# Shaping a minibinder against a DUF6165 family protein

The target is a bacterial protein of the DUF6165 family, or possibly one domain of it. The binding site is mostly helical, with some neighboring loops, and mixes hydrophobic and charged side chains.

Target sequence: MTDTILVPVSAGELIDKITILNIKQAQIADDAKLANIRYELAELEKVRARLIDSVGDAYAQIPALEQELTDVNLKLWNAEDAIRDLERDGNFGSAFVDVARSIYRLNDGRASAKRKINLALGSSIVEEKGYAQY

Starting binder, 93 residues: GGLSEEEAKAELREILRALRDEFAEQGKDLTEEEAEERVKEFLREHGVPEEVVELIAEEFLKFVSGLAYWLGELIPTSYISAAIMLVIEELLN

The predicted pose of the binder on its target:
């Protein structure tokens, strides 16, 4: 097992990563990649367990928001594959623009869901790229 | 004088499509700052007035930020291309 580095992140970032790993686990067939995904997911679930213990009854609000994130992240997963393929083919017509618009709107929804999680659990940390505290 | 508003927009669309093709052909992931700098430089090279350069760059950055919201420091060319096409569709059409 490789060493795990613990980085303070917002609750929204934690839940977001968990939803992404669950999607990867369901979509990826490569056994070596799956083993790495399962390992990382198990480590993040330990962090989630400590979060639940810390916030108590406030966590009751989270399952619905986590489902909202899962739905958005699955759509983003598919859209990212699509836009990459369209660019590779040089296809910048209406299909490309439609996928680009969907990614833009989906990221707004993702940010909103992460913000809701942070607010529900009293986190002062909001979703920011590369945010990490040492 | 010279170009009507619609003719100026059509010229800008063609310049931006050429820039999109340059980004896609090079295939190099860029920081937000690198992409913005290239957008401004390319527009200036094609004689675009500075006020318009700044407007397009501002809208480009808004779309880049929204598209690549959490992708880390480097932005894939597909997302740079997407931001350019959104500028064309939302600002110039």
């Amino acid at each position: 097992m490789t060493d795990t580095i613990l980085v303070p992140v917002s609750a929204g970032e934690l839940i977001d990563k968990i939803t992404i790993l669950n999607i990867k686990q369901a979509q990826i067939a490569d056994d070596a990649k799956l083993a790495n995904i399962r390992y990382e997911l198990a480590e993040l679930e330990k962090v989630r367990a400590r979060l639940i213990d810390s916030v108590g009854d406030a966590y009751a609000q989270i399952p619905a928001l986590e489902q909202e994130l899962t739905d958005v992240n699955l759509k983003l997963w598919n859209a990212e594959d699509a836009i990459r393929d369209l660019e590779r083919d040089g296809n910048f017509g209406s299909a490309f623009v439609d996928v680009a618009r969907s990614i833009y709107r989906l990221n707004d929804g993702r940010a909103s869901a992460k913000r809701k999680i942070n607010l529900a659990l009293g986190s002062s940390i909001v979703e920011e790229k590369g945010y990490a505290q040492y | 004088g010279g170009l009507s508003e619609e003719e100026a927009k059509a010229e800008l669309r063609e310049i931006l499509r050429a820039l999109r093709d340059e980004f896609a052909e090079q295939g190099k992931d860029l920081t937000e700052e690198e992409a913005e700098e290239r957008v401004k430089e390319f527009l200036r090279e094609h004689g675009v007035p500075e006020e318009v350069v700044e407007l397009i760059a501002e809208e480009f950055l808004k779309f880049v930020s929204g598209l690549a919201y959490w992708l880390g420091e480097l932005i894939p060319t597909s997302y740079i291309s997407a931001a350019i096409m959104l500028v064309i569709e939302e600002l110039l059409n």

All structures here are computed, and each mutation's effect is inferred from those predictions rather than measured. Every candidate is built on the reference, the best design so far, and compared with it. Mutations always refer to the binder.

## Helices 3 and 4 on the target's surface

The first candidate, K62W, replaces a helix 3 lysine that only grazes the target's Tyr104. Against the reference, its predicted binding is judged far worse. The model cannot place this binder reliably, and the lysine's slight contact does not explain why.

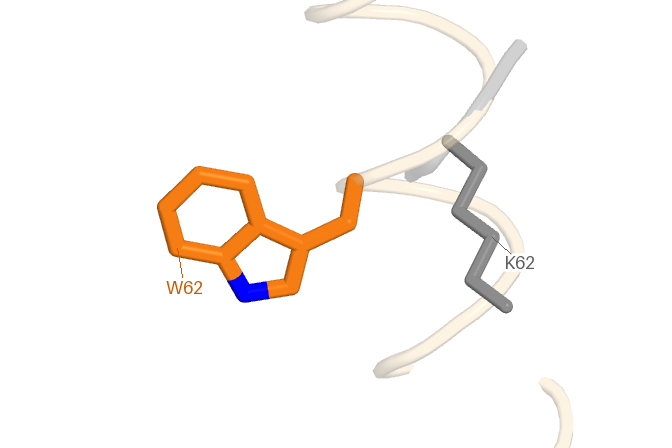
K62W, laid onto the earlier pose, has no target residue near enough to draw; close-ups show old side chains in gray, new ones in orange and target residues in blue. Dashes in these pictures mark polar contacts in a single prediction; the text follows the consensus of the predictions, so the two can differ.

S78V changes a helix 4 serine that rests against the target's Ile83 and Glu87 and hydrogen-bonds to Glu87 through its backbone. The mutation shifts predicted binding favorably and becomes the reference. Valine keeps those contacts and adds the target's Arg84. The binder's Thr77 and Ser81 lose their hydrogen bonds to Glu87, so nonpolar packing seems to matter more here.

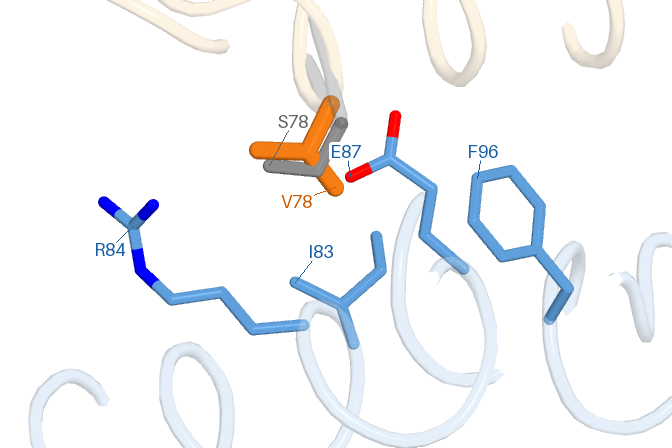
S78V with the target's Ile83, Arg84, Glu87 and Phe96.

A82M, L86Q, E89R and E90I arrive together. The original residues meet the target at Phe96, at Ala100 and Arg101, at Val97, and through a salt bridge to Arg101, respectively. With these in place, the binder is predicted to fall far short of the reference. The pose moves, and although the methionine reaches more of the target, the glutamine and isoleucine make no lasting contact. Losing the salt bridge while placing an arginine beside Arg101 probably contributes.

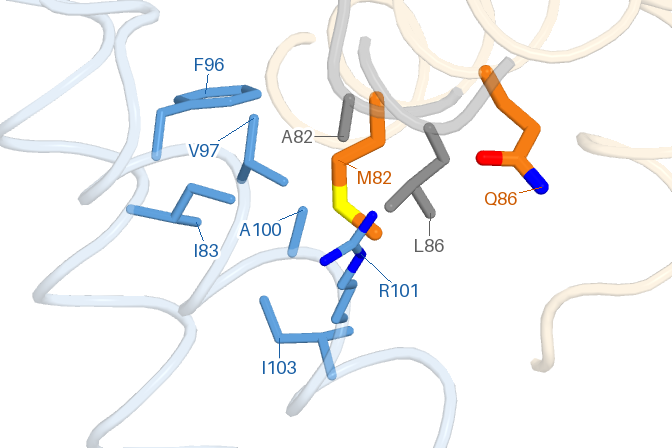
A82M and L86Q with the target's Ile83, Phe96, Ala100 and Arg101.

Next come L67V, P76R, V78Y and E89R. The binder's Leu67 nestles against the target's Ala100, Ile103 and Tyr104, while its Pro76 brushes Arg84, its Val78 covers Ile83, Arg84 and Glu87, and its Glu89 meets Val97. Due to these mutations, the modelled interaction is badly undermined. No dependable pose emerges, and the blame cannot be divided.

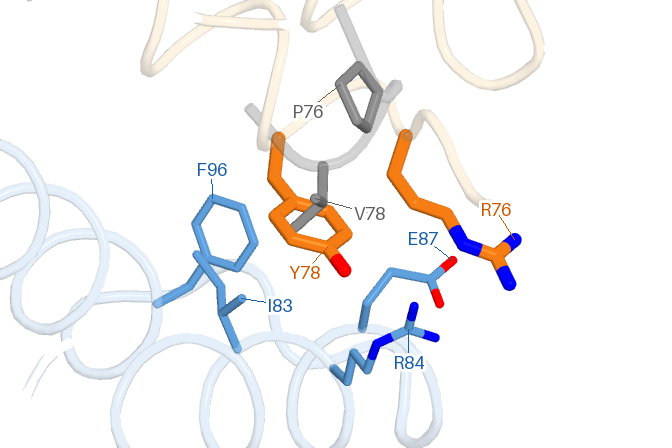
V78Y and P76R with the target's Ile83, Arg84, Glu87 and Phe96.

F63M and S81I replace a phenylalanine lying against the target's Tyr104 and a serine that skims its Glu87, Phe92 and Phe96. This candidate's predicted binding is judged better, and both mutations carry forward. Methionine keeps the Tyr104 contact, while isoleucine settles against both target phenylalanines. Covering those rings with a hydrophobic side chain is a plausible gain, though neither mutation is tested alone.

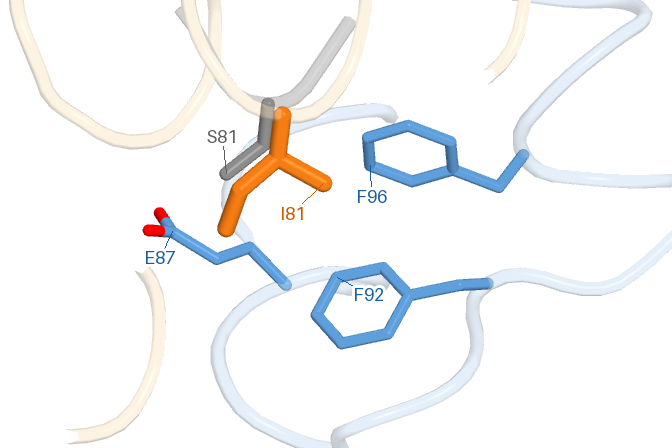
S81I with the target's Glu87, Phe92 and Phe96.

## Along helix 3

S65N changes a serine with no lasting target contact. It leaves predicted binding about where it was, so the reference stays. The asparagine finds no partner either.

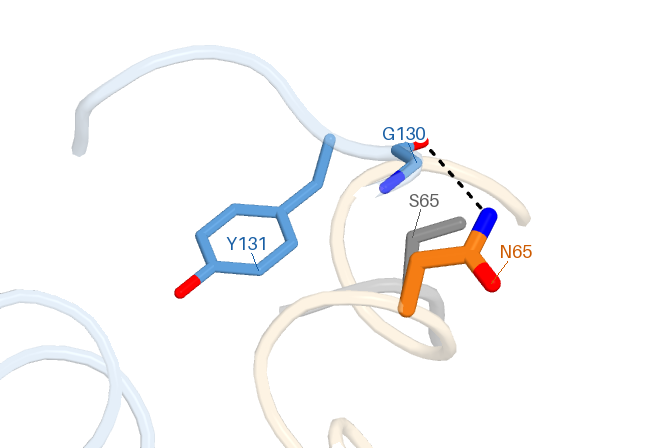
S65N with the target's Gly130 and Tyr131.

L61V joins S65N in the next candidate, and neither original residue engages the target. The binder appears to match the reference in the prediction, and the pair is not kept. Both positions stay unengaged, and a new hydrogen bond from the binder's Trp70 to the target's Glu80 brings no evident benefit.

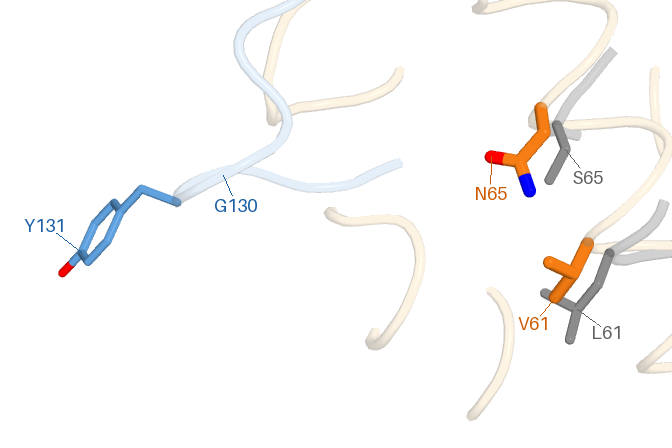
S65N and L61V with the target's Gly130 and Tyr131.

## The binder's loop and helix 4

Y69D and Y79E replace two tyrosines, the first against the target's Asn107 and Ala111, the second against its Ile103. The computed interaction is severely weakened. The aspartate forms a salt bridge with the target's Arg110, but the glutamate lands near its like-charged Glu80, and the binder's Leu67 loses its hold on Ala100 and Asn107. Repulsion and lost aromatic packing may outweigh the bridge.

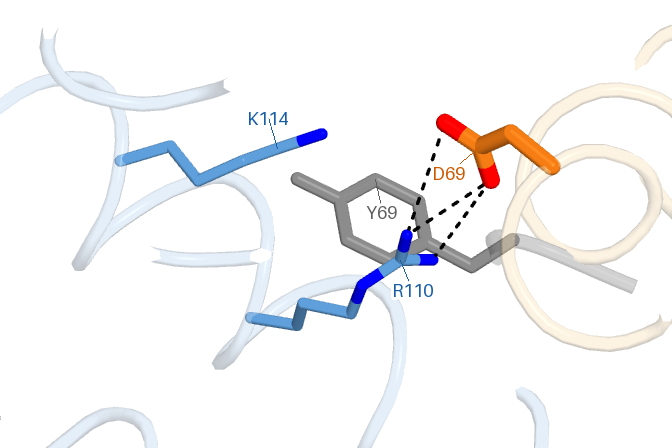
Y69D with the target's Arg110 and Lys114, the old binder laid onto the new pose.

Y79K changes only the tyrosine that meets the target's Ile103. Its predicted binding is judged far worse. Lysine holds no contact, even with the target's acidic Glu80 nearby, and the pose shifts, again loosening the binder's Leu67. The tyrosine's ring probably helps seat the whole interface.

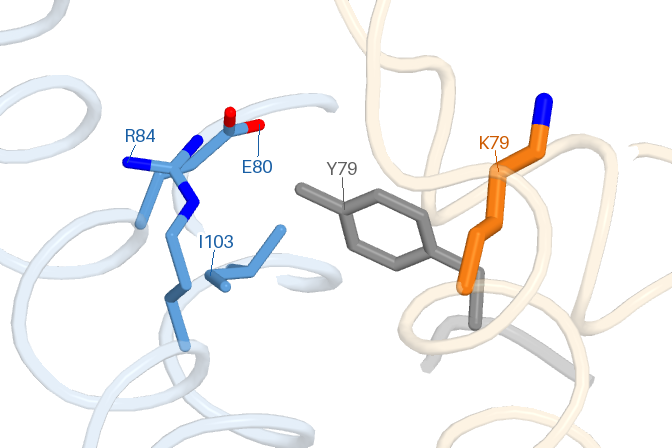
Y79K with the target's Glu80, Arg84 and Ile103.

V78R and Y79T alter that tyrosine and the adjacent valine, which now lies against the target's Ile83, Arg84, Glu87 and Phe96. The pair shifts predicted binding sharply for the worse. Arginine makes salt bridges to the target's Glu80 and Glu87 but sits near its positive Arg84, and threonine loses Ile103. Once more, new ion pairs do not seem to repay lost packing.

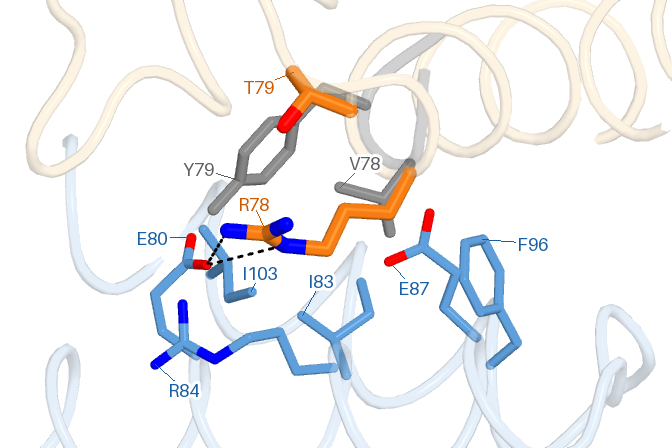
V78R and Y79T with the target's Glu80, Arg84, Glu87 and Ile103.

I81V and L86V shorten side chains that meet the target's Phe92 and Phe96, and its Ala100 and Arg101, respectively. This binder is predicted to underperform the reference by a wide margin. The valines keep only Phe92 and Ala100, and the pose moves. They are probably too short, and valine also favors helices less than leucine does.

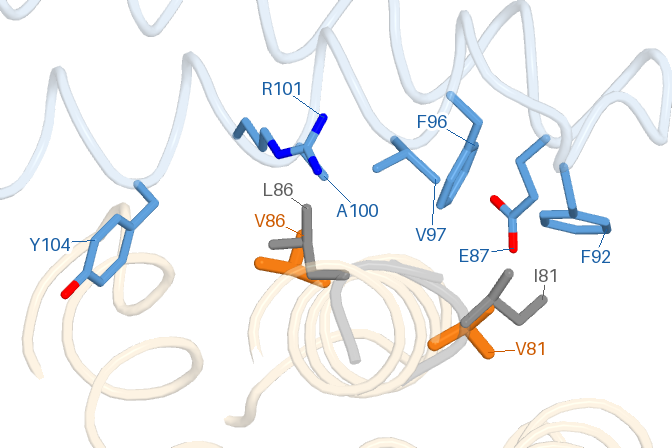
I81V and L86V with the target's Phe92, Phe96, Ala100 and Arg101.

I81Y and L86Y enlarge those same positions, alongside R20I and E89L, where the original residues touch the target's Phe92 and Val97, respectively. The modelled interaction is heavily undermined. No trustworthy pose is found; crowding by the tyrosines is one possible cause.

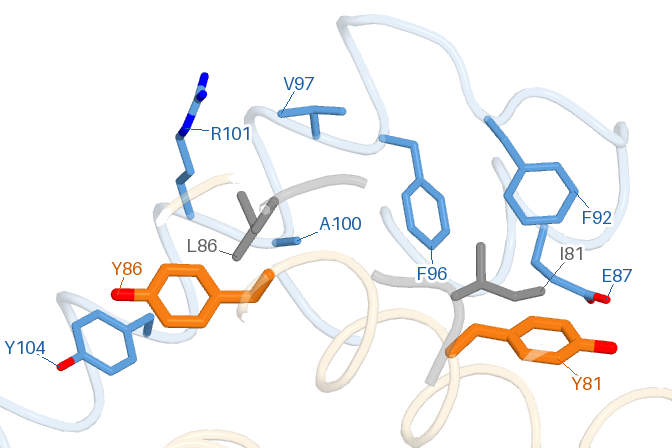
I81Y and L86Y with the target's Phe92, Phe96, Ala100 and Arg101.

L86W alone replaces the leucine over the target's Ala100 and Arg101. Its predicted binding is judged worse. Tryptophan reaches the target's Val97, Arg101 and Tyr104 but leaves Ala100, and the binder's Met85 loses Val97. The big ring seems a poorer fit for the space above that small alanine.

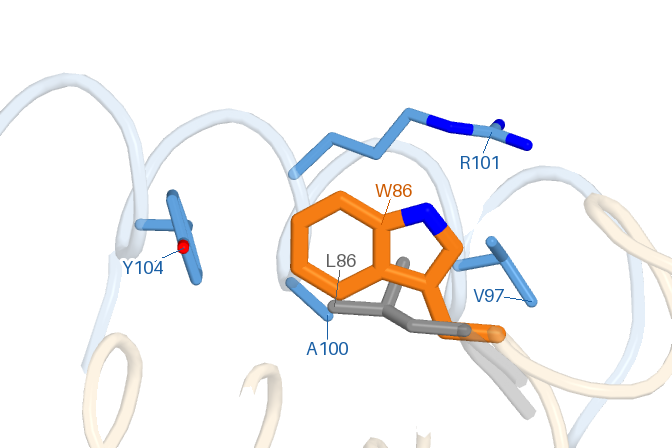
L86W with the target's Val97, Ala100, Arg101 and Tyr104.

## Around the end of helix 3

L67P replaces the leucine that contacts the target's Ala100, Ile103 and Tyr104 and bonds through its backbone to Asn107. It shifts predicted binding steeply downward. The pose changes, proline merely brushes Asn107, and the binder's Gly66 loses its own hydrogen bond there. Proline likely distorts the helix as well as giving up leucine's packing.

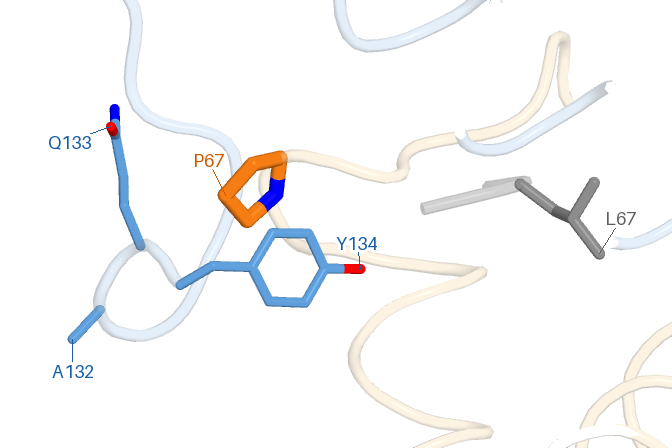
L67P with the target's Ala132, Gln133 and Tyr134, the old binder laid onto the new pose.

E11K, S65N, W70G and E89D come together. The binder's Glu11 and Ser65 have no regular partners, its Trp70 leans on the target's Arg110, and its Glu89 meets Val97. This candidate is predicted to outbind the reference, and all four mutations carry forward.

The lysine stays unengaged, but the asparagine now hydrogen-bonds to the target's Gly130 backbone and touches Tyr131. The aspartate keeps Val97 and adds a salt bridge to the target's Arg101. Glycine largely lets go of Arg110, which instead gains a backbone hydrogen bond with the binder's Tyr69. Since S65N alone was neutral, a more flexible loop may help it engage, but no single mutation can take the credit.

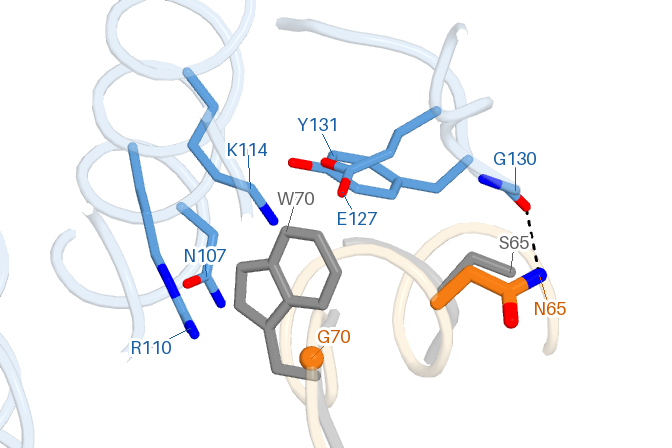
W70G and S65N with the target's Arg110, Gly130 and Tyr131.

G66S adds a side chain to a glycine whose backbone bonds to the target's Asn107. Due to G66S, the predicted interaction is greatly weakened. Serine keeps that bond and touches the target's Tyr104, while the binder's Val78 loses Phe96. The contacts hardly explain so large a drop; perhaps the fit is too close for any side chain.

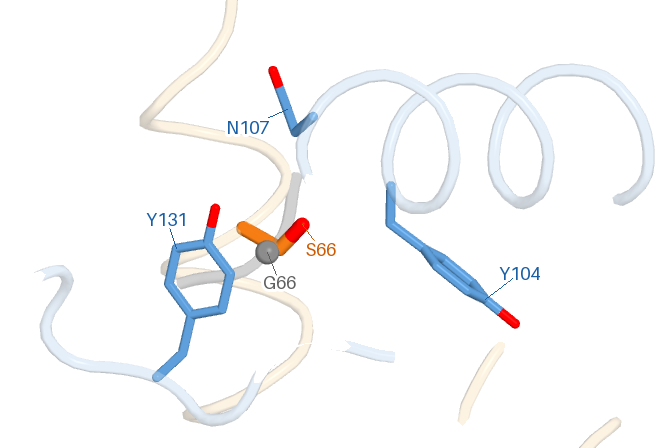
G66S with the target's Tyr104, Asn107 and Tyr131.

## Across the interface

A24W, Y69F, A82E and D89E span the site. The binder's Ala24 grazes the target's Phe92, its Ala82 meets Phe96, and its Asp89 pairs with Arg101. Its Tyr69 rests on the target's Asn107, Arg110, Ala111 and Tyr131, with hydrogen bonds to Arg110 and Lys114. Predicted binding is judged far worse. Tryptophan gains contacts and the Arg101 bridge survives, but phenylalanine loses the tyrosine's hydrogen bonds, and the glutamate at 82 brings charge into a hydrophobic patch near the target's Glu80. Either could be costly.

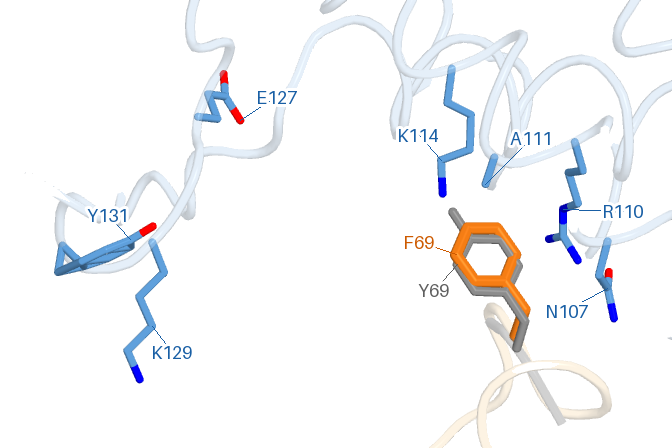
Y69F with the target's Asn107, Arg110, Ala111, Lys114 and Tyr131.

N65D, T77R, V78I and D89E change residues that respectively bond to the target's Gly130, skim Glu87, cover the patch from Ile83 to Phe96, and pair with Arg101. Together they shift predicted binding very unfavorably. Arginine gains a salt bridge to Glu87, but the aspartate disengages, isoleucine misses Phe96, and glutamate loses the Arg101 bridge. Those losses may add up.

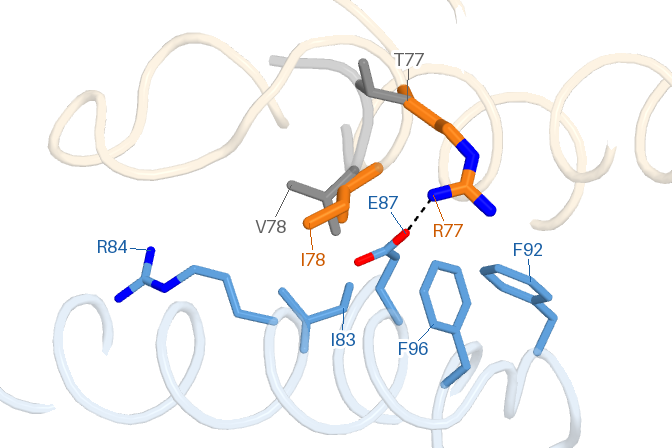
V78I and T77R with the target's Ile83, Arg84, Glu87 and Phe96.

R20Y, A68P, Y79F and L86P replace residues that respectively touch the target's Phe92, Asn107 (lightly), Ile103, and Ala100 with Arg101. The binder is predicted to trail the reference badly, and the model cannot settle on a pose. Prolines in helices 3 and 4 are the likeliest cause, so this says little about the aromatic swaps.

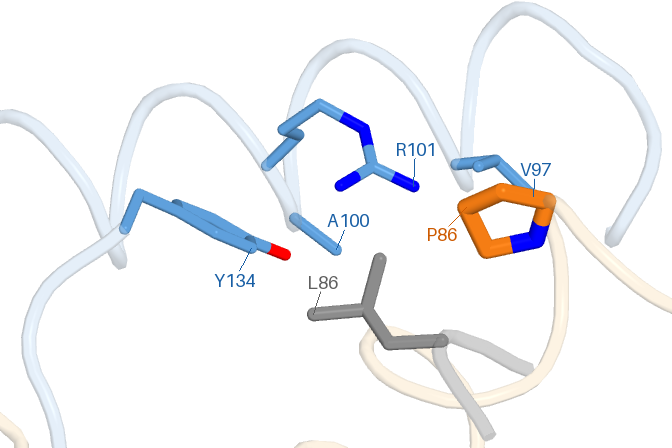
L86P, laid onto the earlier pose, with the target's Val97, Ala100, Arg101 and Tyr134.

## The whole interface

The best design carries E11K, F63M, S65N, W70G, S78V, S81I and E89D. It is predicted to bind far better than the start, with a confidently modelled interface.

Final sequence: GGLSEEEAKAKLREILRALRDEFAEQGKDLTEEEAEERVKEFLREHGVPEEVVELIAEEFLKMVNGLAYGLGELIPTVYIIAAIMLVIDELLN

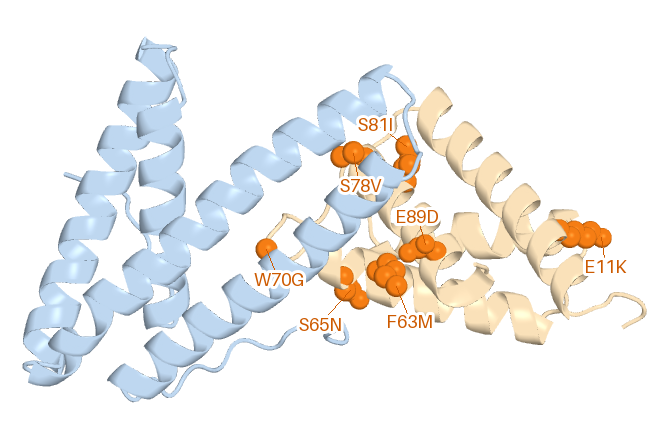
The final complex, with the target in pale blue, the binder in pale orange and side chains that differ from the start as orange spheres.

The predictions favor a closely fitted hydrophobic core on the binder: Val78 and Ile81 over the target's Ile83, Phe92 and Phe96, with Ala82 alongside, Leu67 and Leu86 around the target's Ala100, and Tyr79 against its Ile103. They also favor keeping the binder's Lys62 and Gly66.

At the rim, the favored design sets Tyr69 against the target's Arg110 and Lys114, Asn65 against its Gly130, and the acidic Asp89 and Glu90 against its Arg101, though these roles rest on grouped mutations. The predictions argue against prolines in the contact helices, resizing Leu86, placing like charges beside the target's Glu80 or Arg101, and trading core packing for a salt bridge.